Side-chain changes in a minibinder directed at a Desulfitobacterium heme-binding protein

The target is a heme-binding protein from Desulfitobacterium, or possibly one domain of it. Its site spans helices and loops, mixing charged side chains with a methionine, a histidine and several prolines.

Target sequence: MQEGGIDLKQVLSMDSINILTSRIVEMALSDGKPPVSMAVCDNHGFLMYFLRMDGAPIRSIELAKNKAYTASRMGTTTEAFHKRLSEEQLNINYFCDSCLTAMPGGTPVVLNNGLIGAVGISGRCPKDDQELADKAVTLILQKLE

Starting binder, 69 residues: DSMIEAEMSEIAFFVLSQYPDASEEQLKELFKYYIQNFDYPALKAENNIEELIERMLELFEEYKEYLKQ

Structure prediction before any mutation:
């Protein structure tokens, strides 16, 4: 029953995030690659969830958050953002936002053509960070459908 | 070592994003600077960093070429 409220069906929920986090950690522990930090943010780029696997480097903490933030603010993966900066010959500092990063590993959560959040992964090679972030978003979207 | 490879790859990609037109001499200085001044414990533990610096130059060029695709 949806009496007297706003329909929030296009909002990333903590229940979905909690289920995701256990599955992502299980995958990351089993694939033989370095441990990661993972950040999840809302469609405004504000942090909703953060975890750091044992052994994930200190540098991965803020980088994971910045990757999620960037993916949310740009509406693209941070890998695609990097390609855009290269193709358009833009310095990232022209955006006047020190929280932006072009380091691969951020992936937006898009449902029904609407941005509802983003995931950031850090601790591996850039390509592996991006792959794990993409997998995390796939899991989120499967749960919401 | 997967930890060393992850650290080298991250530095190379980060330096590419900030200094895409840096000369080879500048890149070597930047790679050493990041290894020394930031949280890269696997690279800091290495006794022979010069070979790894050359490897990072290769990674930088690989990523630069990848981004053109």
């Amino acid at each position: 029953m949806q009496e007297g409220g706003i329909d929030l069906k296009q909002v990333l929920s903590m229940d979905s995030i909690n289920i995701l986090t256990s599955r992502i950690v299980e995958m990351a522990l089993s694939d033989g690659k370095p441990p990661v930090s993972m950040a999840v943010c809302d469609n405004h780029g504000f942090l909703m969830y953060f975890l750091r696997m044992d052994g994930a480097p200190i540098r991965s903490i803020e980088l994971a958050k910045n990757k999620a933030y960037t993916a949310s603010r740009m509406g693209t993966t941070t890998e695609a953002f990097h390609k855009r900066l290269s193709e358009e010959q833009l310095n990232i500092n022209y955006f006047c936002d020190s929280c932006l990063t072009a380091m691969p590993g951020g992936t937006p959560v898009v449902l029904n053509n609407g941005l509802i959040g983003a995931v950031g992964i850090s601790g591996r090679c850039p390509k592996d960070d991006q792959e794990l972030a993409d997998k995390a978003v796939t899991l989120i979207l499967q749960k919401l459908e | 070592d997967s930890m060393i490879e992850a650290e080298m790859s991250e530095i190379a990609f980060f330096v590419l994003s900030q200094y895409p037109d840096a000369s080879e001499e500048q890149l070597k200085e930047l790679f050493k600077y990041y290894i020394q001044n930031f949280d890269y414990p696997a690279l800091k533990a290495e006794n022979n960093i010069e070979e790894l610096i050359e490897r990072m130059l290769e990674l930088f060029e690989e990523y630069k070429e990848y981004l053109k695709q």

All structures and binding outcomes here are computed, and none comes from an experiment. The binder meets the site through its first helix, its fourth helix and the loop carrying Asp39. Each variant is made from, and compared with, the best design so far, called the incumbent. Changes always refer to binder residues.

1. Ala6Tyr enlarges a first-helix residue that rests against target Arg124. The predicted effect is negative, and the model cannot place the variant reliably. A position this close to the target probably lacks room for an aromatic ring.

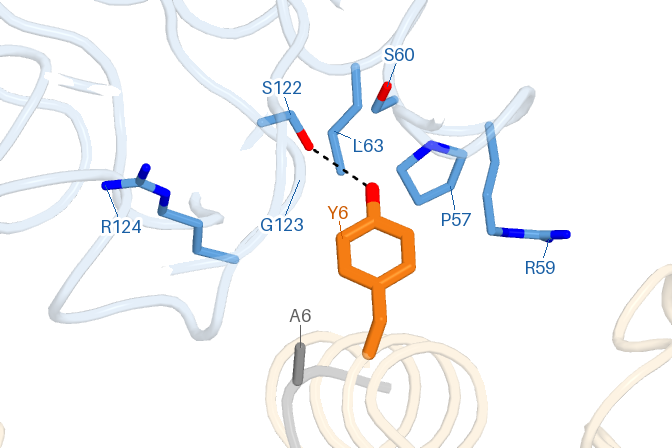
Ala6Tyr near target Arg59 and Arg124, with the old side chain gray, the new one orange and target residues blue. Dashes in these pictures mark polar contacts in a single prediction; the text goes by what most predictions agree on, which may be fewer bonds.

2. Phe13Asp, Ser17Ala, Asp39Ala and Leu67Ile are combined. On the target, Phe13 contacts His82, Met103, Pro104 and Pro126; Ser17 meets His82; Asp39 hydrogen-bonds to the backbone of Ile58 and Arg59; and Leu67 lies against His82 and Lys83. The predicted effect is strongly negative, with no dependable binding geometry. Charge on a largely nonpolar patch and the loss of the loop's carboxylate are both plausible causes.

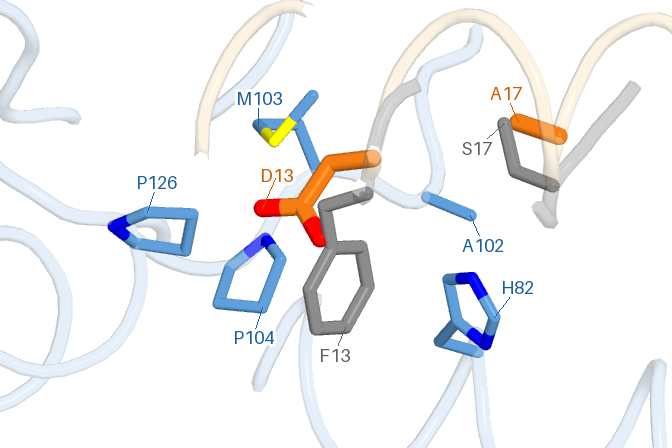
Phe13Asp and Ser17Ala, overlaid on the incumbent's pose, near target His82, Met103 and Pro104.

3. This variant carries Glu10Met, Phe14Met, Asp39Trp and Leu67Gln. Glu10 forms a salt bridge with target Arg59 and, like Phe14, touches target Met103; Asp39 and Leu67 sit as described above. A large negative effect is predicted, and the placement is uncertain. Removing two acidic groups near target Arg59 may contribute, although no change is tested alone.

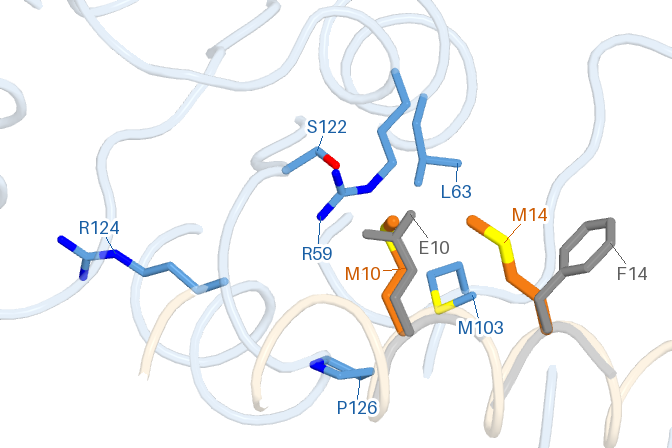
Glu10Met and Phe14Met, overlaid on the incumbent's pose, near target Arg59, Leu63 and Met103.

4. Glu7Ala, Glu10Gly, Phe13Trp and Asp39Thr alter three acidic residues around target Arg59, which Glu7 only grazes, and the ring lying against target Met103. The predicted effect is negative. No trustworthy pose emerges, perhaps because of lost charge pairing, a helix loosened by glycine, or crowding by tryptophan.

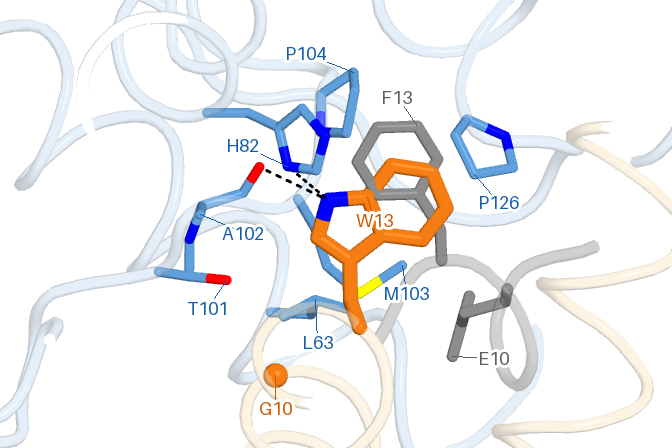
Phe13Trp and Glu10Gly near target His82, Met103 and Pro126.

5. Ser17Ile replaces a small polar residue of the first helix that touches only target His82. The predicted effect is positive, and the variant becomes the incumbent. Ile17 keeps that contact and reaches target Ala102 and Met103, probably covering nonpolar surface that serine leaves open. Binder Phe14 also gains target Leu63, and binder Glu10 no longer lies near the like charge of target Asp129.

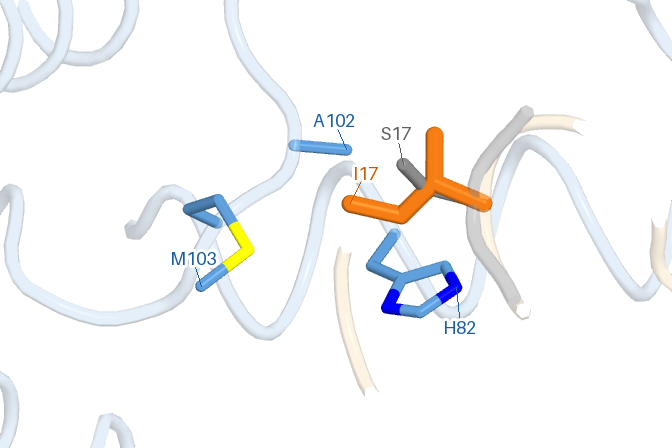
Ser17Ile beside target His82, Ala102 and Met103.

6. Ile4Leu exchanges isomers at a first-helix position with no lasting target contact. The predicted effect is neutral, so the incumbent stays. Leucine likewise finds no steady partner on the target.

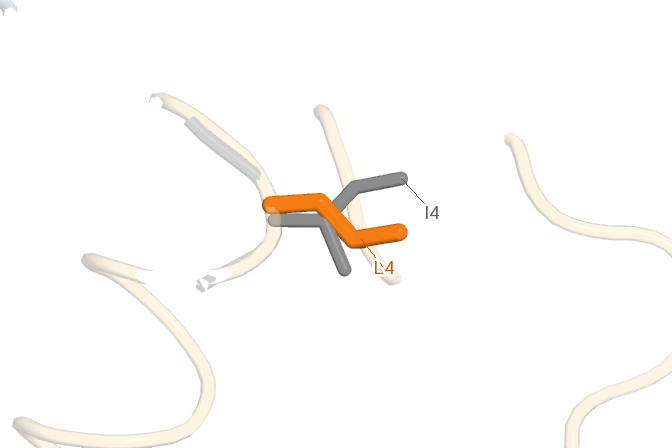
Ile4Leu, with no target residue near enough to be drawn.

7. Ser9Leu enlarges a first-helix residue lying against target Cys125 and Pro126. Here the predicted effect is negative, and the binder's position becomes uncertain. As at position 6, the helix may run too close to this target loop to accept more bulk.

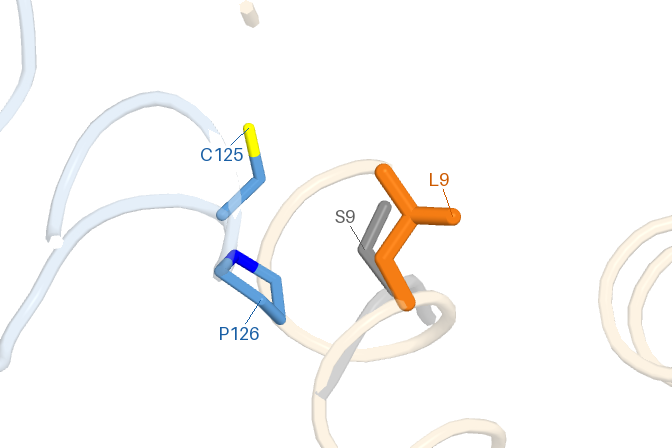
Ser9Leu beside target Cys125 and Pro126.

8. Phe13Met replaces the ring that, in the incumbent, contacts target Met103, Pro104 and Pro126. A large positive effect is predicted, and the change is carried forward. Met13 has the same partners, so the contacts alone do not explain the gain. A slender, flexible, nonpolar chain may fit this patch better than a rigid ring.

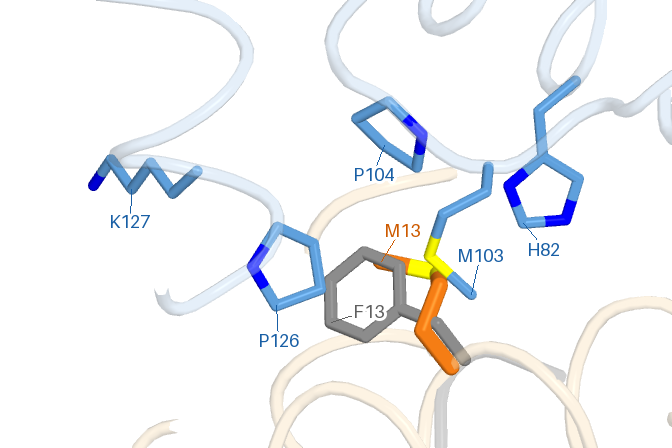
Phe13Met among target His82, Met103, Pro104 and Pro126.

9. Met3Tyr in the first helix accompanies Leu52Gly, Leu67Phe and Lys68Ser in the fourth. Met3 touches target Pro34, Leu67 meets target His82 and Lys83, and the other two have no steady partner. The predicted effect is positive, and all four enter the incumbent. Tyr3 adds target Pro35. Phe67 adds target Glu79 and a backbone hydrogen bond to target Ser86, which Ser68 brushes, while Gly52 stays out of contact. Binder Met13 gains target His82, and binder Tyr66 settles against target Glu79 and Lys83. Broader aromatic coverage may help, but this variant cannot apportion the credit.

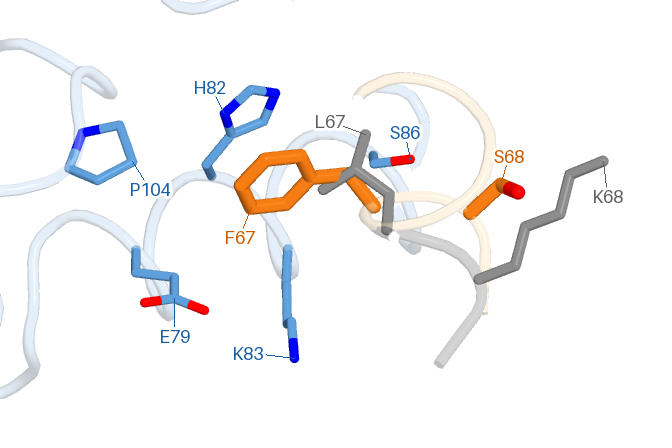
Leu67Phe and Lys68Ser near target Glu79, His82, Lys83 and Ser86.

10. Phe67Leu restores the original residue where phenylalanine contacts target Glu79, His82, Lys83 and Ser86. The predicted effect is strongly negative. Leucine retains only target His82, while binder Tyr63 and Tyr66 now meet target Lys127, suggesting that the fourth helix shifts. This single change indicates that the ring matters in the incumbent, probably by spanning the face of the target helix.

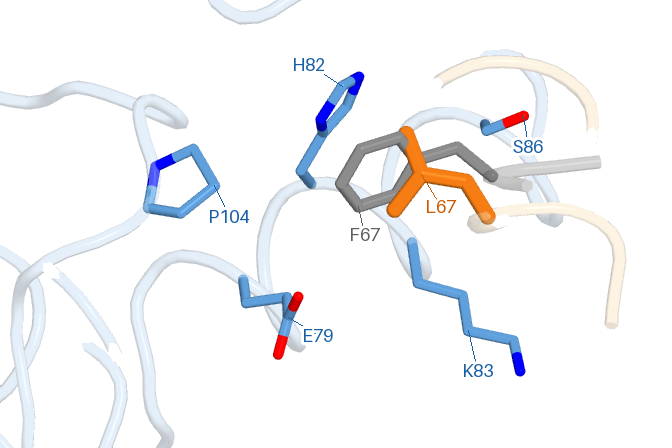
Phe67Leu near target Glu79, His82, Lys83 and Ser86.

11. Glu10Asp shortens the side chain that pairs with target Arg59 and touches target Met103. The effect is predicted to be negative. Asp10 keeps both interactions but lies near target Asp129. Binder Glu7 loses the salt bridge it makes with target Arg59 in the incumbent, while binder Asp39 gains contact with target Ile58. Glutamate's extra reach probably allows a better arrangement of these charges.

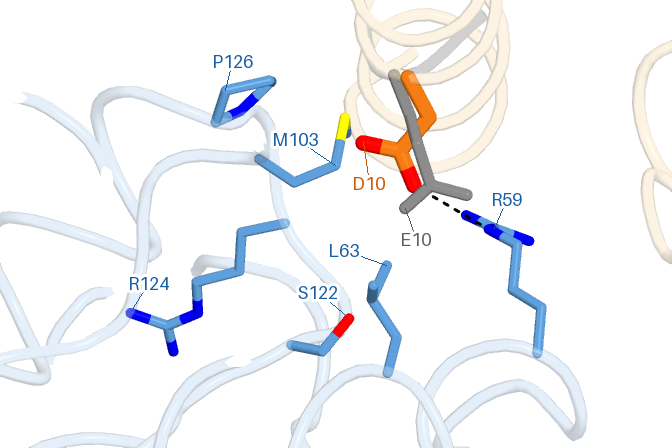
Glu10Asp near target Arg59, Met103 and Arg124.

12. Glu10Arg, Leu16Ile, Ile17Tyr and Tyr66Arg are made together. Glu10 pairs with target Arg59, Leu16 and Ile17 adjoin target His82, and Tyr66 hydrogen-bonds to target Glu79. The predicted effect is large and negative, and no reliable complex is obtained. Repulsion between Arg10 and target Arg59 is a likely contributor, though the other changes may share responsibility.

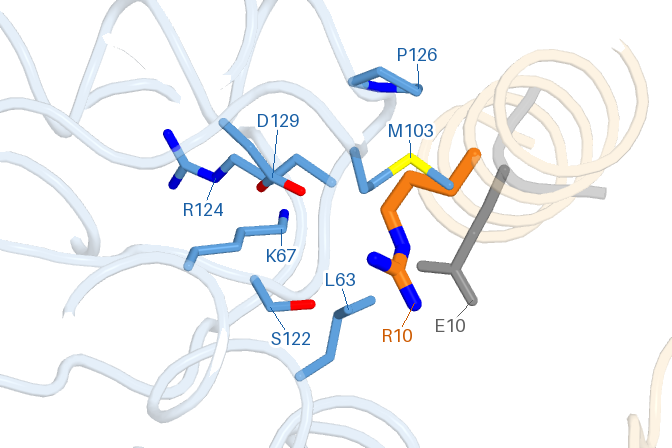
Glu10Arg, overlaid on the incumbent's pose, near target Lys67, Arg124 and Asp129.

13. Gln26Glu adds a charge in the second helix, where glutamine has no persistent target contact. The predicted effect is negligible, and the change is not kept. Glu26 also stays clear of the target, which probably explains the indifference.

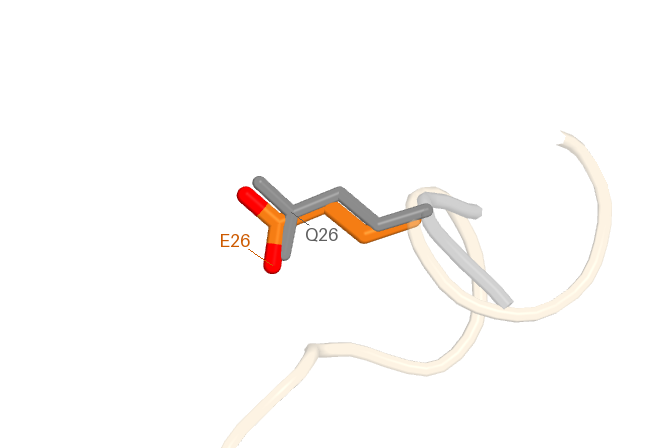
Gln26Glu, with no target residue within drawing range.

14. Glu7His, Glu10Asp, Asp39Phe and Ser68Val alter both salt bridges to target Arg59, the loop residue bonded to its backbone, and a marginal contact with target Ser86. The prediction is a strongly negative effect, with the pose unresolved. Glu10Asp is unfavorable alone, and removing two neighboring carboxylates plausibly compounds the loss.

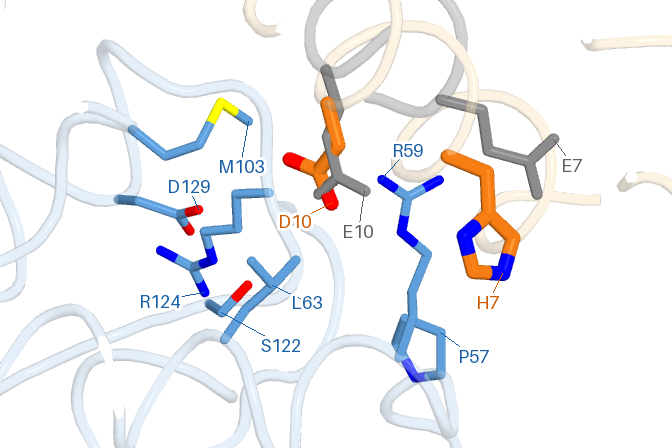
Glu10Asp and Glu7His near target Arg59, Arg124 and Asp129.

15. Glu5Asp, Glu7Asp, Leu16Phe and Ile17Leu all fall in the first helix. On the target, Glu5 skims Cys125, Glu7 pairs with Arg59, Leu16 touches His82, and Ile17 covers His82, Ala102 and Met103. The predicted effect is strongly negative. Asp5 loses its faint contact, while the other three keep their partners. Elsewhere, binder Glu10 leaves target Met103 and nears target Asp129, binder Asp39 fits less closely against target Arg59, and binder Phe67 loses its bond to target Ser86. These scattered losses suggest a displaced binder, but no single cause is isolated.

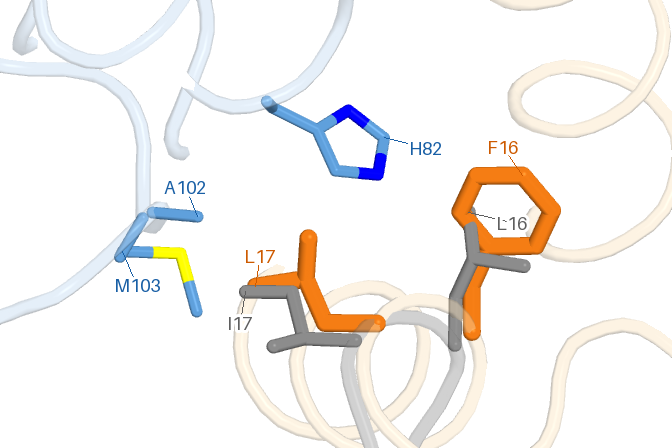
Ile17Leu and Leu16Phe beside target His82, Ala102 and Met103.

16. Ser2Pro changes the start of the first helix, next to target Pro34. The predicted effect is neutral, and the incumbent stands. Proline keeps the contact and is probably tolerated because a helix's first turn does not need its backbone amide hydrogen.

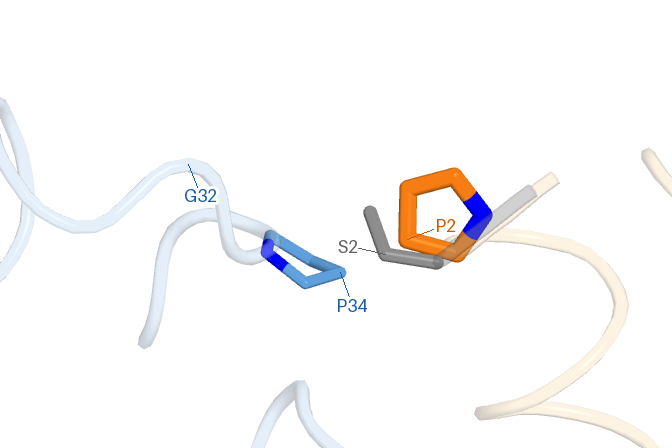
Ser2Pro near target Gly32 and Pro34.

The best design is variant 9, which carries Met3Tyr, Phe13Met, Ser17Ile, Leu52Gly, Leu67Phe and Lys68Ser. Its interface is modelled with confidence, and its predicted binding is far better than that of the starting binder.

Final sequence: DSYIEAEMSEIAMFVLIQYPDASEEQLKELFKYYIQNFDYPALKAENNIEEGIERMLELFEEYKEYFSQ

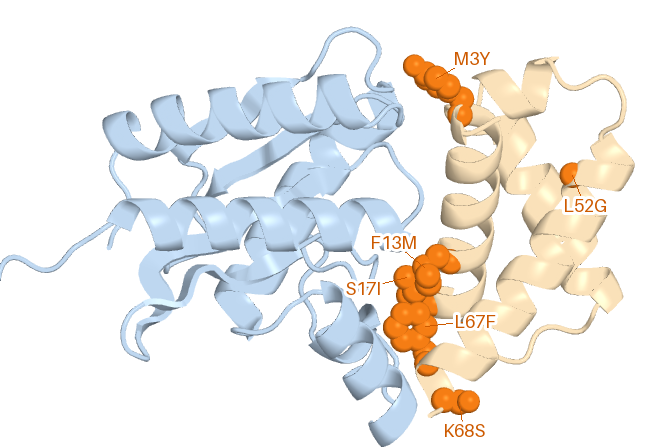
The final complex, with the target pale blue, the binder pale orange and side chains differing from the start as orange spheres.

The predictions favor a binder that covers the target patch around His82, Ala102, Met103, Pro104 and Pro126 with well-fitted nonpolar side chains, notably methionine at position 13 and isoleucine at 17, flanked by Phe14 and Leu16. They also favor phenylalanine at 67 against the target helix running from Glu79 to Ser86, with binder Tyr66 alongside.

Target Arg59 appears best served by acidic partners: glutamate at binder position 10, together with Glu7 and the backbone-bonding Asp39, although those two are changed only in combinations. Binder Tyr3 covers target Pro34 and Pro35, but its separate value is untested.

The predictions disfavor added bulk at positions 6 and 9, which face target Arg124 to Pro126, a shorter acid at 10, and leucine in place of the ring at 67. Every combination that removes the negative charge at 10 or 39 also fares worse. The changes tried at 2, 4 and 26 make little predicted difference.